How does a small protein grip a surface that is both greasy and charged? This site, on a Sigma 54 modulation protein / ribosomal protein from Burkholderiales, mixes valines, an isoleucine and a phenylalanine with arginines and lysines. A partner has to cover nonpolar side chains without stranding polar groups that would otherwise bond to water. All structures and outcomes here were computed, not measured.

The target sequence: MTPTIIAKGIDASQALRDYIRDSVDSALDWTQDSIHFVTVRITDLNGPKGGKDKRCQIHLKLPGLPNVVVSEVSSSINSAIDRAVLRTSRVVSRVLARAKEIQPVNVPVLRRVAI

The starting 71-residue minibinder: SNYFEQHPDANDAMMDVSDRFYREHHGELGGEYLMTPEMAAALRAFAKQNPESAEFYRRKMRDQPGVDPDQ

Modelled complex:
Amino acid sequence: MTPTIIAKGIDASQALRDYIRDSVDSALDWTQDSIHFVTVRITDLNGPKGGKDKRCQIHLKLPGLPNVVVSEVSSSINSAIDRAVLRTSRVVSRVLARAKEIQPVNVPVLRRVAI
Amino acid sequence: SNYFEQHPDANDAMMDVSDRFYREHHGELGGEYLMTPEMAAALRAFAKQNPESAEFYRRKMRDQPGVDPDQ
Repeated sequence: MTPTIIAKGIDASQALRDYIRDSVDSALDWTQDSIHFVTVRITDLNGPKGGKDKRCQIHLKLPGLPNVVVSEVSSSINSAIDRAVLRTSRVVSRVLARAKEIQPVNVPVLRRVAI
Repeated sequence: SNYFEQHPDANDAMMDVSDRFYREHHGELGGEYLMTPEMAAALRAFAKQNPESAEFYRRKMRDQPGVDPDQ
């Protein structure tokens, strides 16, 4: 699939766009069209020297389920992308697995915050 | 729905507000969440409390044909 890419303060060269597309495809290939769209937003936070200052956000649509939003921060944009796609794959796997399972009657209907 | 797929500027505005909300509650660390109706309401409330974010969000949504300004 081809993600929509939004770049803020980072030069989104064709090479970087190809890296993002390949990373998303590799991480989410197993979903086989379950995902309607993917947006990758990369940001240069201009953090202190030596700090984590590159952010990668991923927003995707799962049919019939709430959208997934992921954020990762790292010292390099490639590392932020790698971490973000890995986390996204884990979250999507968890959400899809839970959608296939219906818990017995012992699951509280209301999970209000007690305190 | 596919609204954000067809309206990249609205999606950019939503992701910006979402990122600011996340940073206020989780700091600079990575994380994830689901965009439930409750979360969407929390993001709208957060944007309204931050006039710069709210103005940016509404302007991007208003300038797009077929935009739902409540999202």

In the starting model, the binder's first helix lay across the target's sheet, near target I6, T39, R41 and H59. Binder residues 31 to 35, a short strand and its flanking loops, ran alongside target residues 67 to 71. A script chose the changes, applying each set to the current lead, initially this starting design.

With E32F in place, the binder was predicted to fall far short of the current lead. On the binder's strand, E32 had formed salt bridges with target R87 and R94 while resting against V70 and V91. Phenylalanine is bulkier and cannot pair with arginine's charge, which may be why the variant had no reliable docked position.

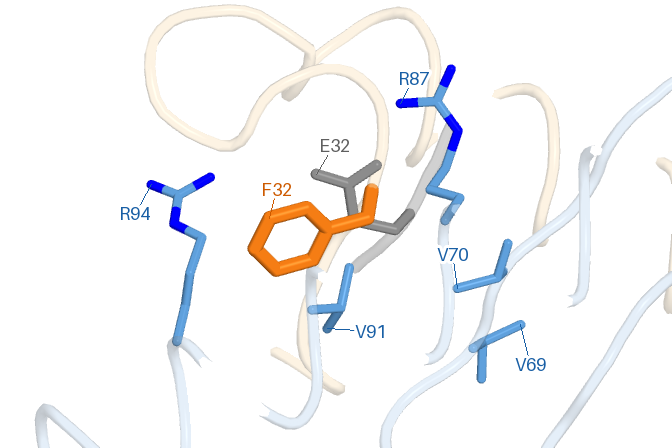
E32F beside target V70, R87, V91 and R94, with the old side chain gray, the new one orange and target residues blue. The close-ups each come from a single predicted structure, whose polar contacts are dashed; some don't hold up in repeat predictions, and the text doesn't count them.

The combination of P8F, D16M and T36D appeared to compromise predicted binding severely. In the first helix, P8 had grazed target I6 and D16 had paired with target R41, while loop residue T36 had leaned on target P66. No trustworthy complex emerged. Losing a salt bridge and putting a charge beside proline are both plausible costs, but they were not tested separately.

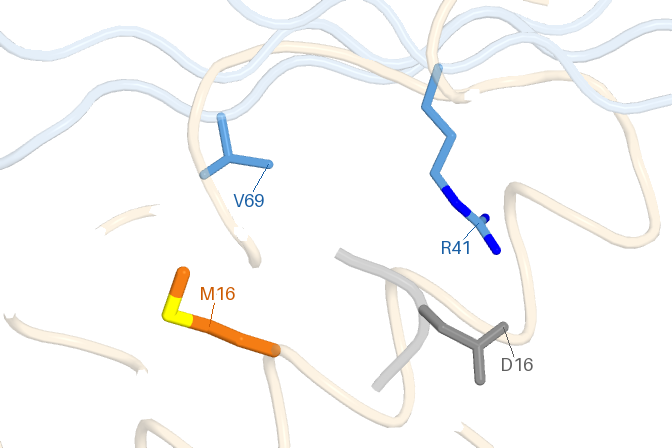
D16M near target R41 and V69, with the variant laid onto the earlier design's pose.

Swapping in G31S gave a weaker predicted binder. G31, in the loop before the strand, had shared a backbone hydrogen bond with target S71. Serine has the same backbone groups, yet its binding mode was uncertain. Glycine's flexibility or small size may be what lets this loop approach the target.

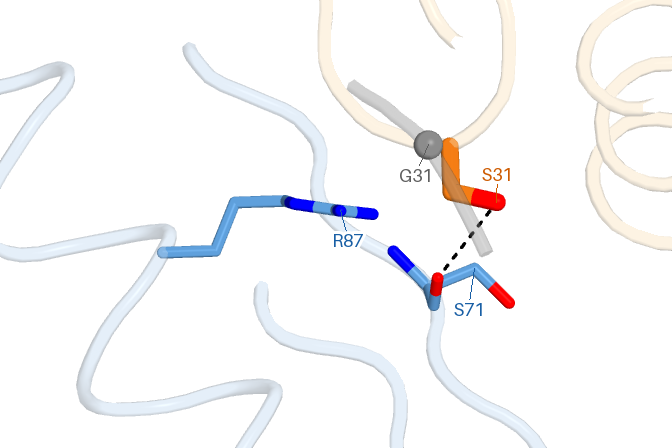
G31S near target S71 and R87.

With E28K, E32Q and M35E, the modelled binder badly underperformed the current lead. Loop residue E28 had only brushed target V73, whereas M35 had lain against target N67 and bonded to its backbone. The variant could not be placed with confidence. Glutamine keeps nearly the shape of E32 without its charge, suggesting that the salt bridges mattered, though the other changes could share the blame.

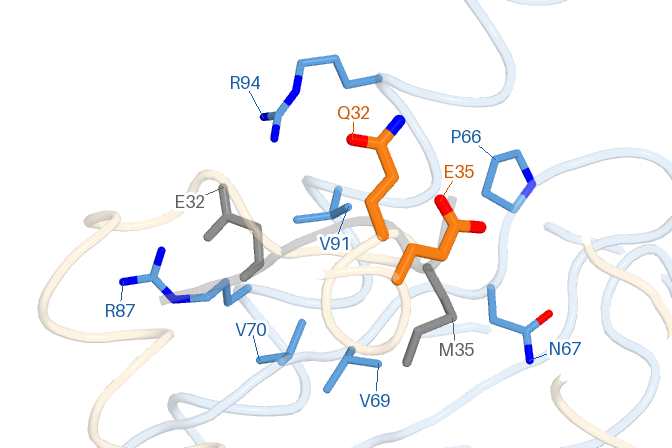
E32Q and M35E near target N67, V69, R87 and R94, with the variant laid onto the earlier design's pose.

Together, E5V, D19Y and E32L cut predicted binding sharply. Near the binder's N-terminus, E5 had touched target F37, and in the first helix D19 had formed a salt bridge with target R55. Leucine could in principle suit the valines around position 32, but this design removed acids from both the helix and the strand, and no dependable complex was found.

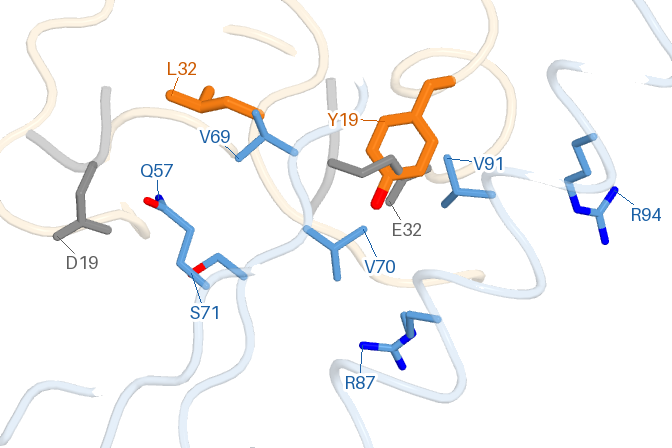
E32L and D19Y near target Q57, V70, R87, V91 and R94.

After M15S, D19Y and E32S went in, the binder ended up far weaker in the prediction. M15 had stretched from the first helix across target T39, R41, Q57 and H59, a patch serine is too short to cover. The same two acids were gone as well, and docking was again uncertain. Every replacement of E32, whether aromatic, aliphatic or polar, had removed its charge and fared poorly, although only E32F stood alone.

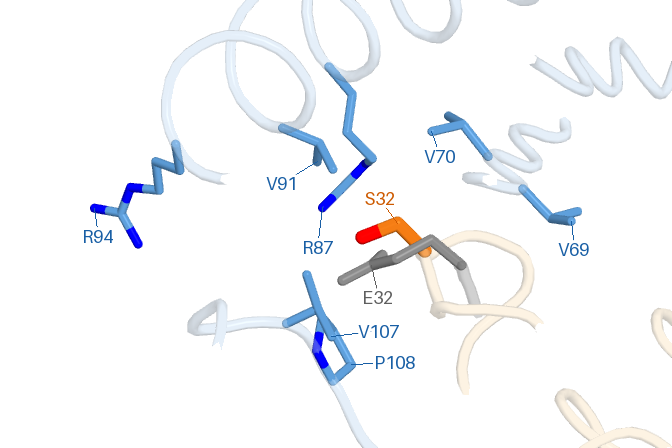
E32S near target V70, R87, V91 and R94.

With P8K in place, the binder was predicted to outbind the current lead by a wide margin. Where proline had hardly reached target I6, lysine lay against target T4, and the whole binder shifted. Binder E5 gained a hydrogen bond to target T4, N11 met target I6, and D12 settled against target K8. Binder F4 and N11 gave up contacts with target H59, and E5 left target F37. Replacing a rigid proline with a long, flexible residue may have let the helix seat better. This became the current lead.

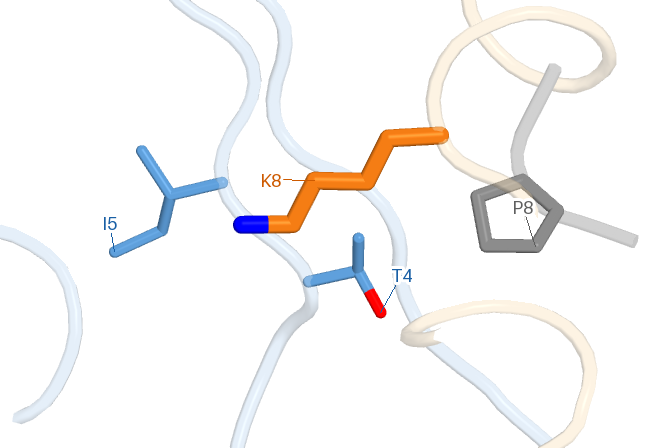
P8K beside target T4 and I5.

In the calculations, K8R, D16L and Y33K appeared to damage binding heavily, and the complex became uncertain. Arginine kept the charge at binder position 8 but altered the shape that had met target T4. Leucine could not replace D16's salt bridge to target R41, and lysine removed the strand's aromatic ring from target V69. Any of these could have been responsible.

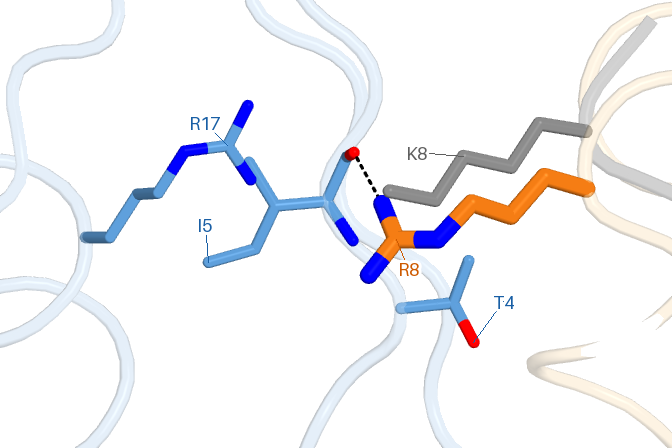
K8R near target T4, I5 and R17.

Swapping in M35I alone produced a much weaker predicted binder. Isoleucine touched target N67 and V69, but methionine's backbone hydrogen bond to N67 was lost. Binder Q64 gained a hydrogen bond to that asparagine, while binder L34 and P65 lost touch with target V95 and G64, respectively. The branched side chain may have nudged the end of the strand out of position in this background.

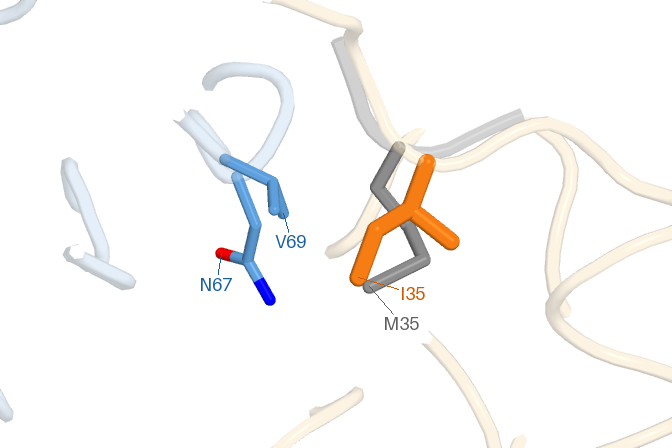
M35I beside target N67 and V69.

With Y33M, M35H and D63V, the binder was expected to trail the current lead by a long way. The first two changes replaced side chains lying on target V69 and N67, and the third made a loop residue near target K61, G64 and L65 hydrophobic. D63 had made only glancing contact, so the strand changes look like plausible culprits, but with no credible docked model that remains a guess.

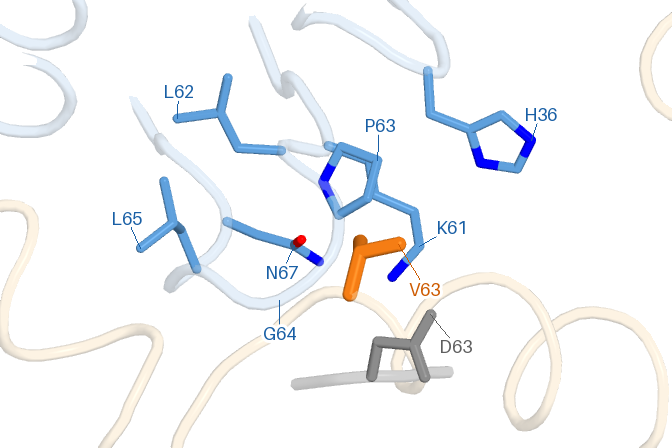
D63V near target K61, G64 and L65, with the variant laid onto the earlier design's pose.

The set of D12S, M35I and K60Y appeared to boost predicted binding. In the first helix, S12 traded aspartate's salt bridges with target K8 and R41 for hydrogen bonds to R41, and binder D19 picked up a salt bridge to that arginine. In the third helix, Y60 kept lysine's hydrogen bonds to target H59, K61 and N67 while adding packing against F37 and N67, a good use of a ring with a polar tip.

I35 again touched target V69, but this time the backbone bond to N67 survived. A change that was costly alone was thus accommodated in company, though the gain cannot be assigned to any one residue. All three carried forward into the current lead.

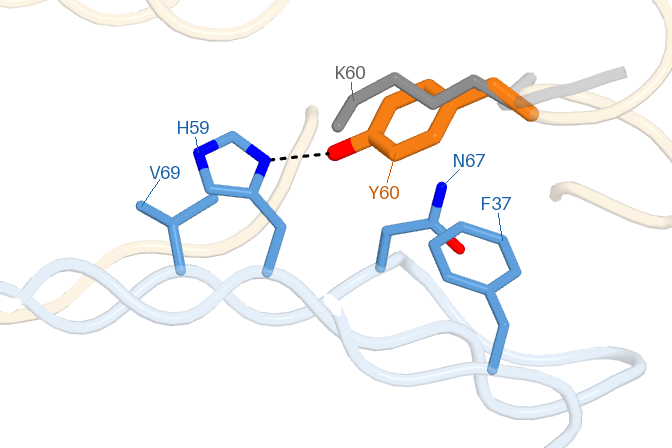
K60Y among target F37, H59, N67 and V69.

Swapping in L29I left predicted binding about where it was. Both side chains only skimmed target R55 from the loop before the strand, so moving the branch point probably had little to disturb. The current lead stayed.

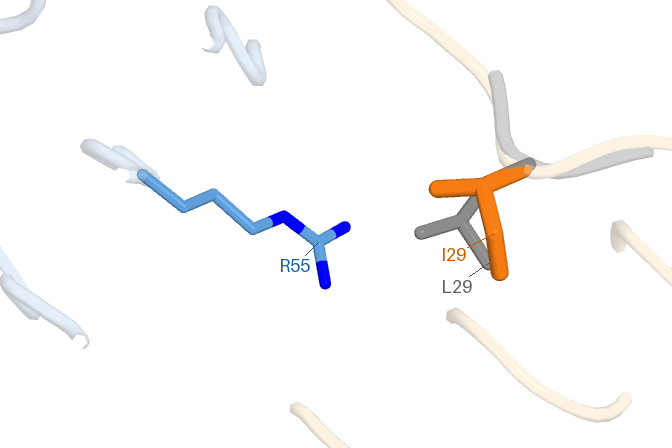
L29I near target R55.

With K48R, Q49R and S53H, the modelled binder roughly matched the current lead. These positions in the second and third helices had no lasting target contact before or after. Elsewhere, binder D19 lost its salt bridge to target R41, and binder K8 no longer sat near the like charge of target R17, effects that may have offset each other. The changes were not kept.

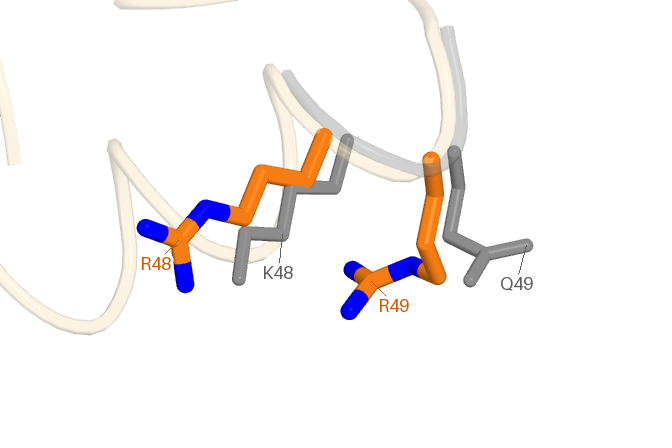
K48R and Q49R, with no target residue close enough to be drawn.

On its own, K48R appeared to be neutral for predicted binding. It exchanged one positive side chain for another away from the interface, and was also left behind.

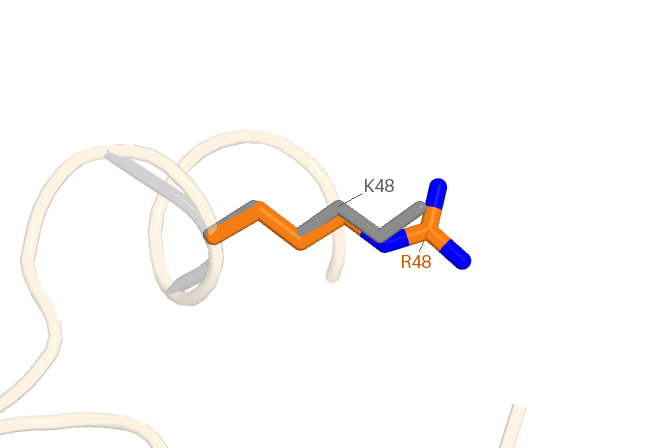
K48R, with no target residue close enough to be drawn.

Swapping in F4L, E5W and Y60W left a far weaker predicted binder. F4 and Y60 had both pressed against target F37, and E5 had made a backbone hydrogen bond to target T4. Leucine removed one ring, while tryptophan enlarged the other and dropped its hydroxyl. The fit around F37 may have suffered, but the modelled complex was too uncertain to tell.

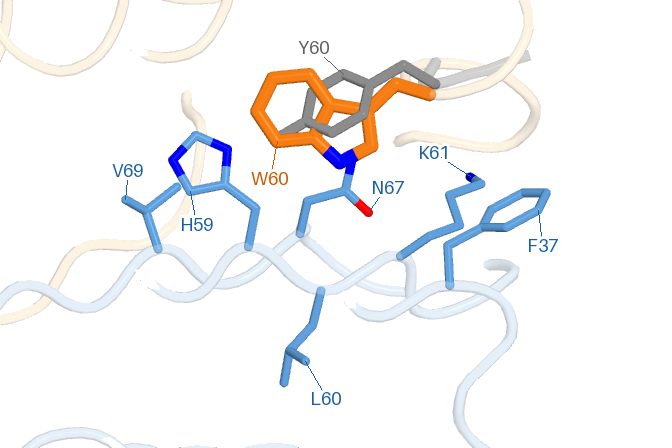
Y60W near target F37, H59, K61 and N67.

With V17A, Y33W and S53H in place, the binder was predicted to outperform the current lead. W33 kept tyrosine's backbone hydrogen bond and side-chain contact with target V69, while positions 17 and 53, in the first and third helices, stayed off the interface. The larger ring may cover the valine better, or the other changes may help the binder's own fold; the contacts do not explain the gain. This became the current lead.

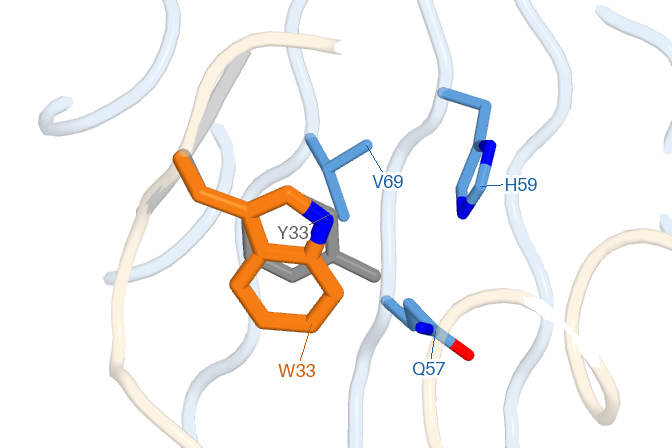
Y33W beside target Q57, H59 and V69.

Taken together, F4I, N11L and Y60F appeared to weaken predicted binding greatly. I4 still met target F37 and also reached T4. L11 kept contact with target I6 and T39 but lost asparagine's hydrogen bond to T39. F60 held on to target F37 and K61 but lost H59 and N67. The likely lesson is that nonpolar contact could not make up for the missing hydrogen bonds, though no change was isolated.

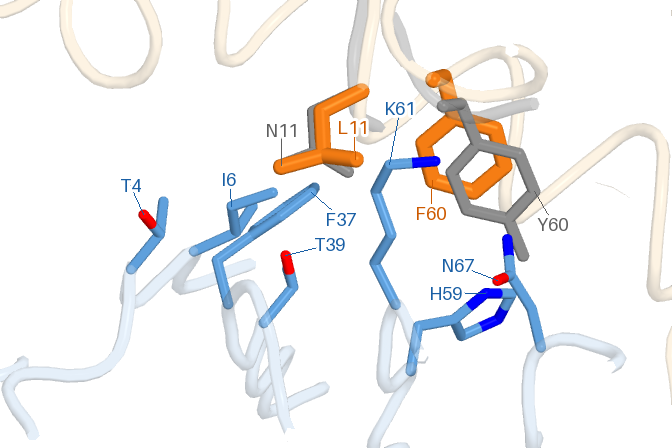
Y60F and N11L near target I6, F37, T39, H59 and N67.

After F4Y, D16A and D19E were swapped in, the binder came out much weaker in the prediction. Y4 still lay on target F37, but A16 was too short and uncharged to pair with target R41. The longer E19 kept target R55 and Q57 and reached S71, yet it too let go of R41, and binder S12 lost its backbone bond to that arginine. Leaving R41 without either acid probably outweighed the new contacts made by binder M15, E32 and W33.

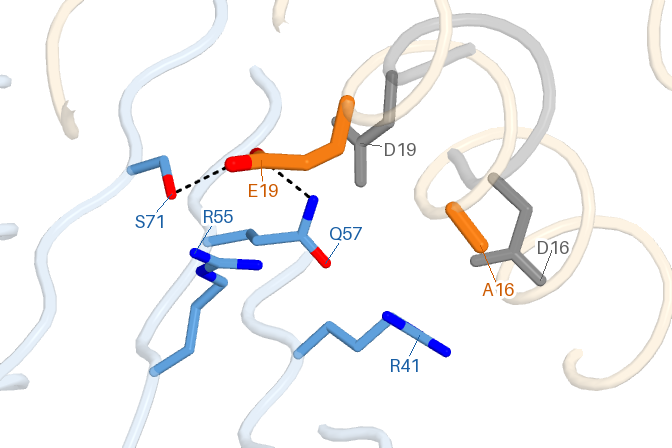
D19E and D16A near target R41, R55, Q57 and S71.

The best design overall carried P8K, D12S, V17A, Y33W, M35I, S53H and K60Y. It had a confidently modelled interface and was predicted to bind far better than the start.

Its sequence: SNYFEQHKDANSAMMDASDRFYREHHGELGGEWLITPEMAAALRAFAKQNPEHAEFYRRYMRDQPGVDPDQ

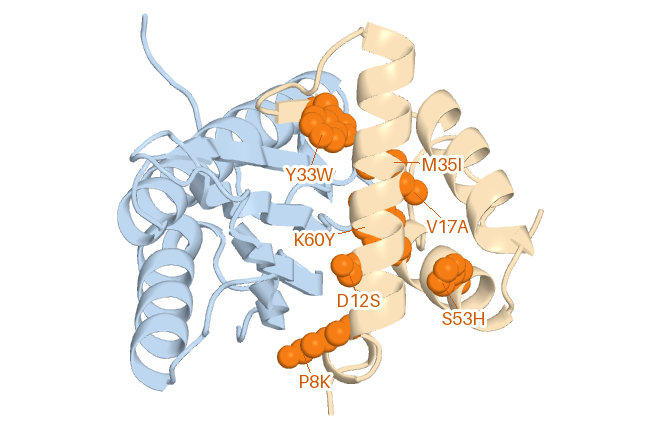
The final complex, with the target pale blue, the binder pale orange and side chains that differ from the start as orange spheres.

For this target, the predictions favor acids facing the arginines: binder E32 for target R87 and R94, and aspartates at binder 16 and 19 for target R41 and R55. Along the first helix, they favor lysine over proline at 8, hydrogen-bonding N11 and S12, and a long nonpolar M15 across the sheet. The strand should keep its backbone bonds to target N67, V69 and S71, with glycine at binder 31, an aromatic ring at 33 and L34 against target V68 and V95. Around target F37, the favored pair is F4 and Y60, the tyrosine also bonding to target H59.

The predictions argue against removing those acids, trading hydrogen-bonding groups for purely greasy ones, or introducing I35 without checking the strand's pairing. Binder positions 29 and 48 tolerated conservative changes. The clearest evidence comes from the single changes at 8, 31, 32 and 35, while the other preferences rest on grouped changes or modelled contacts and are less certain.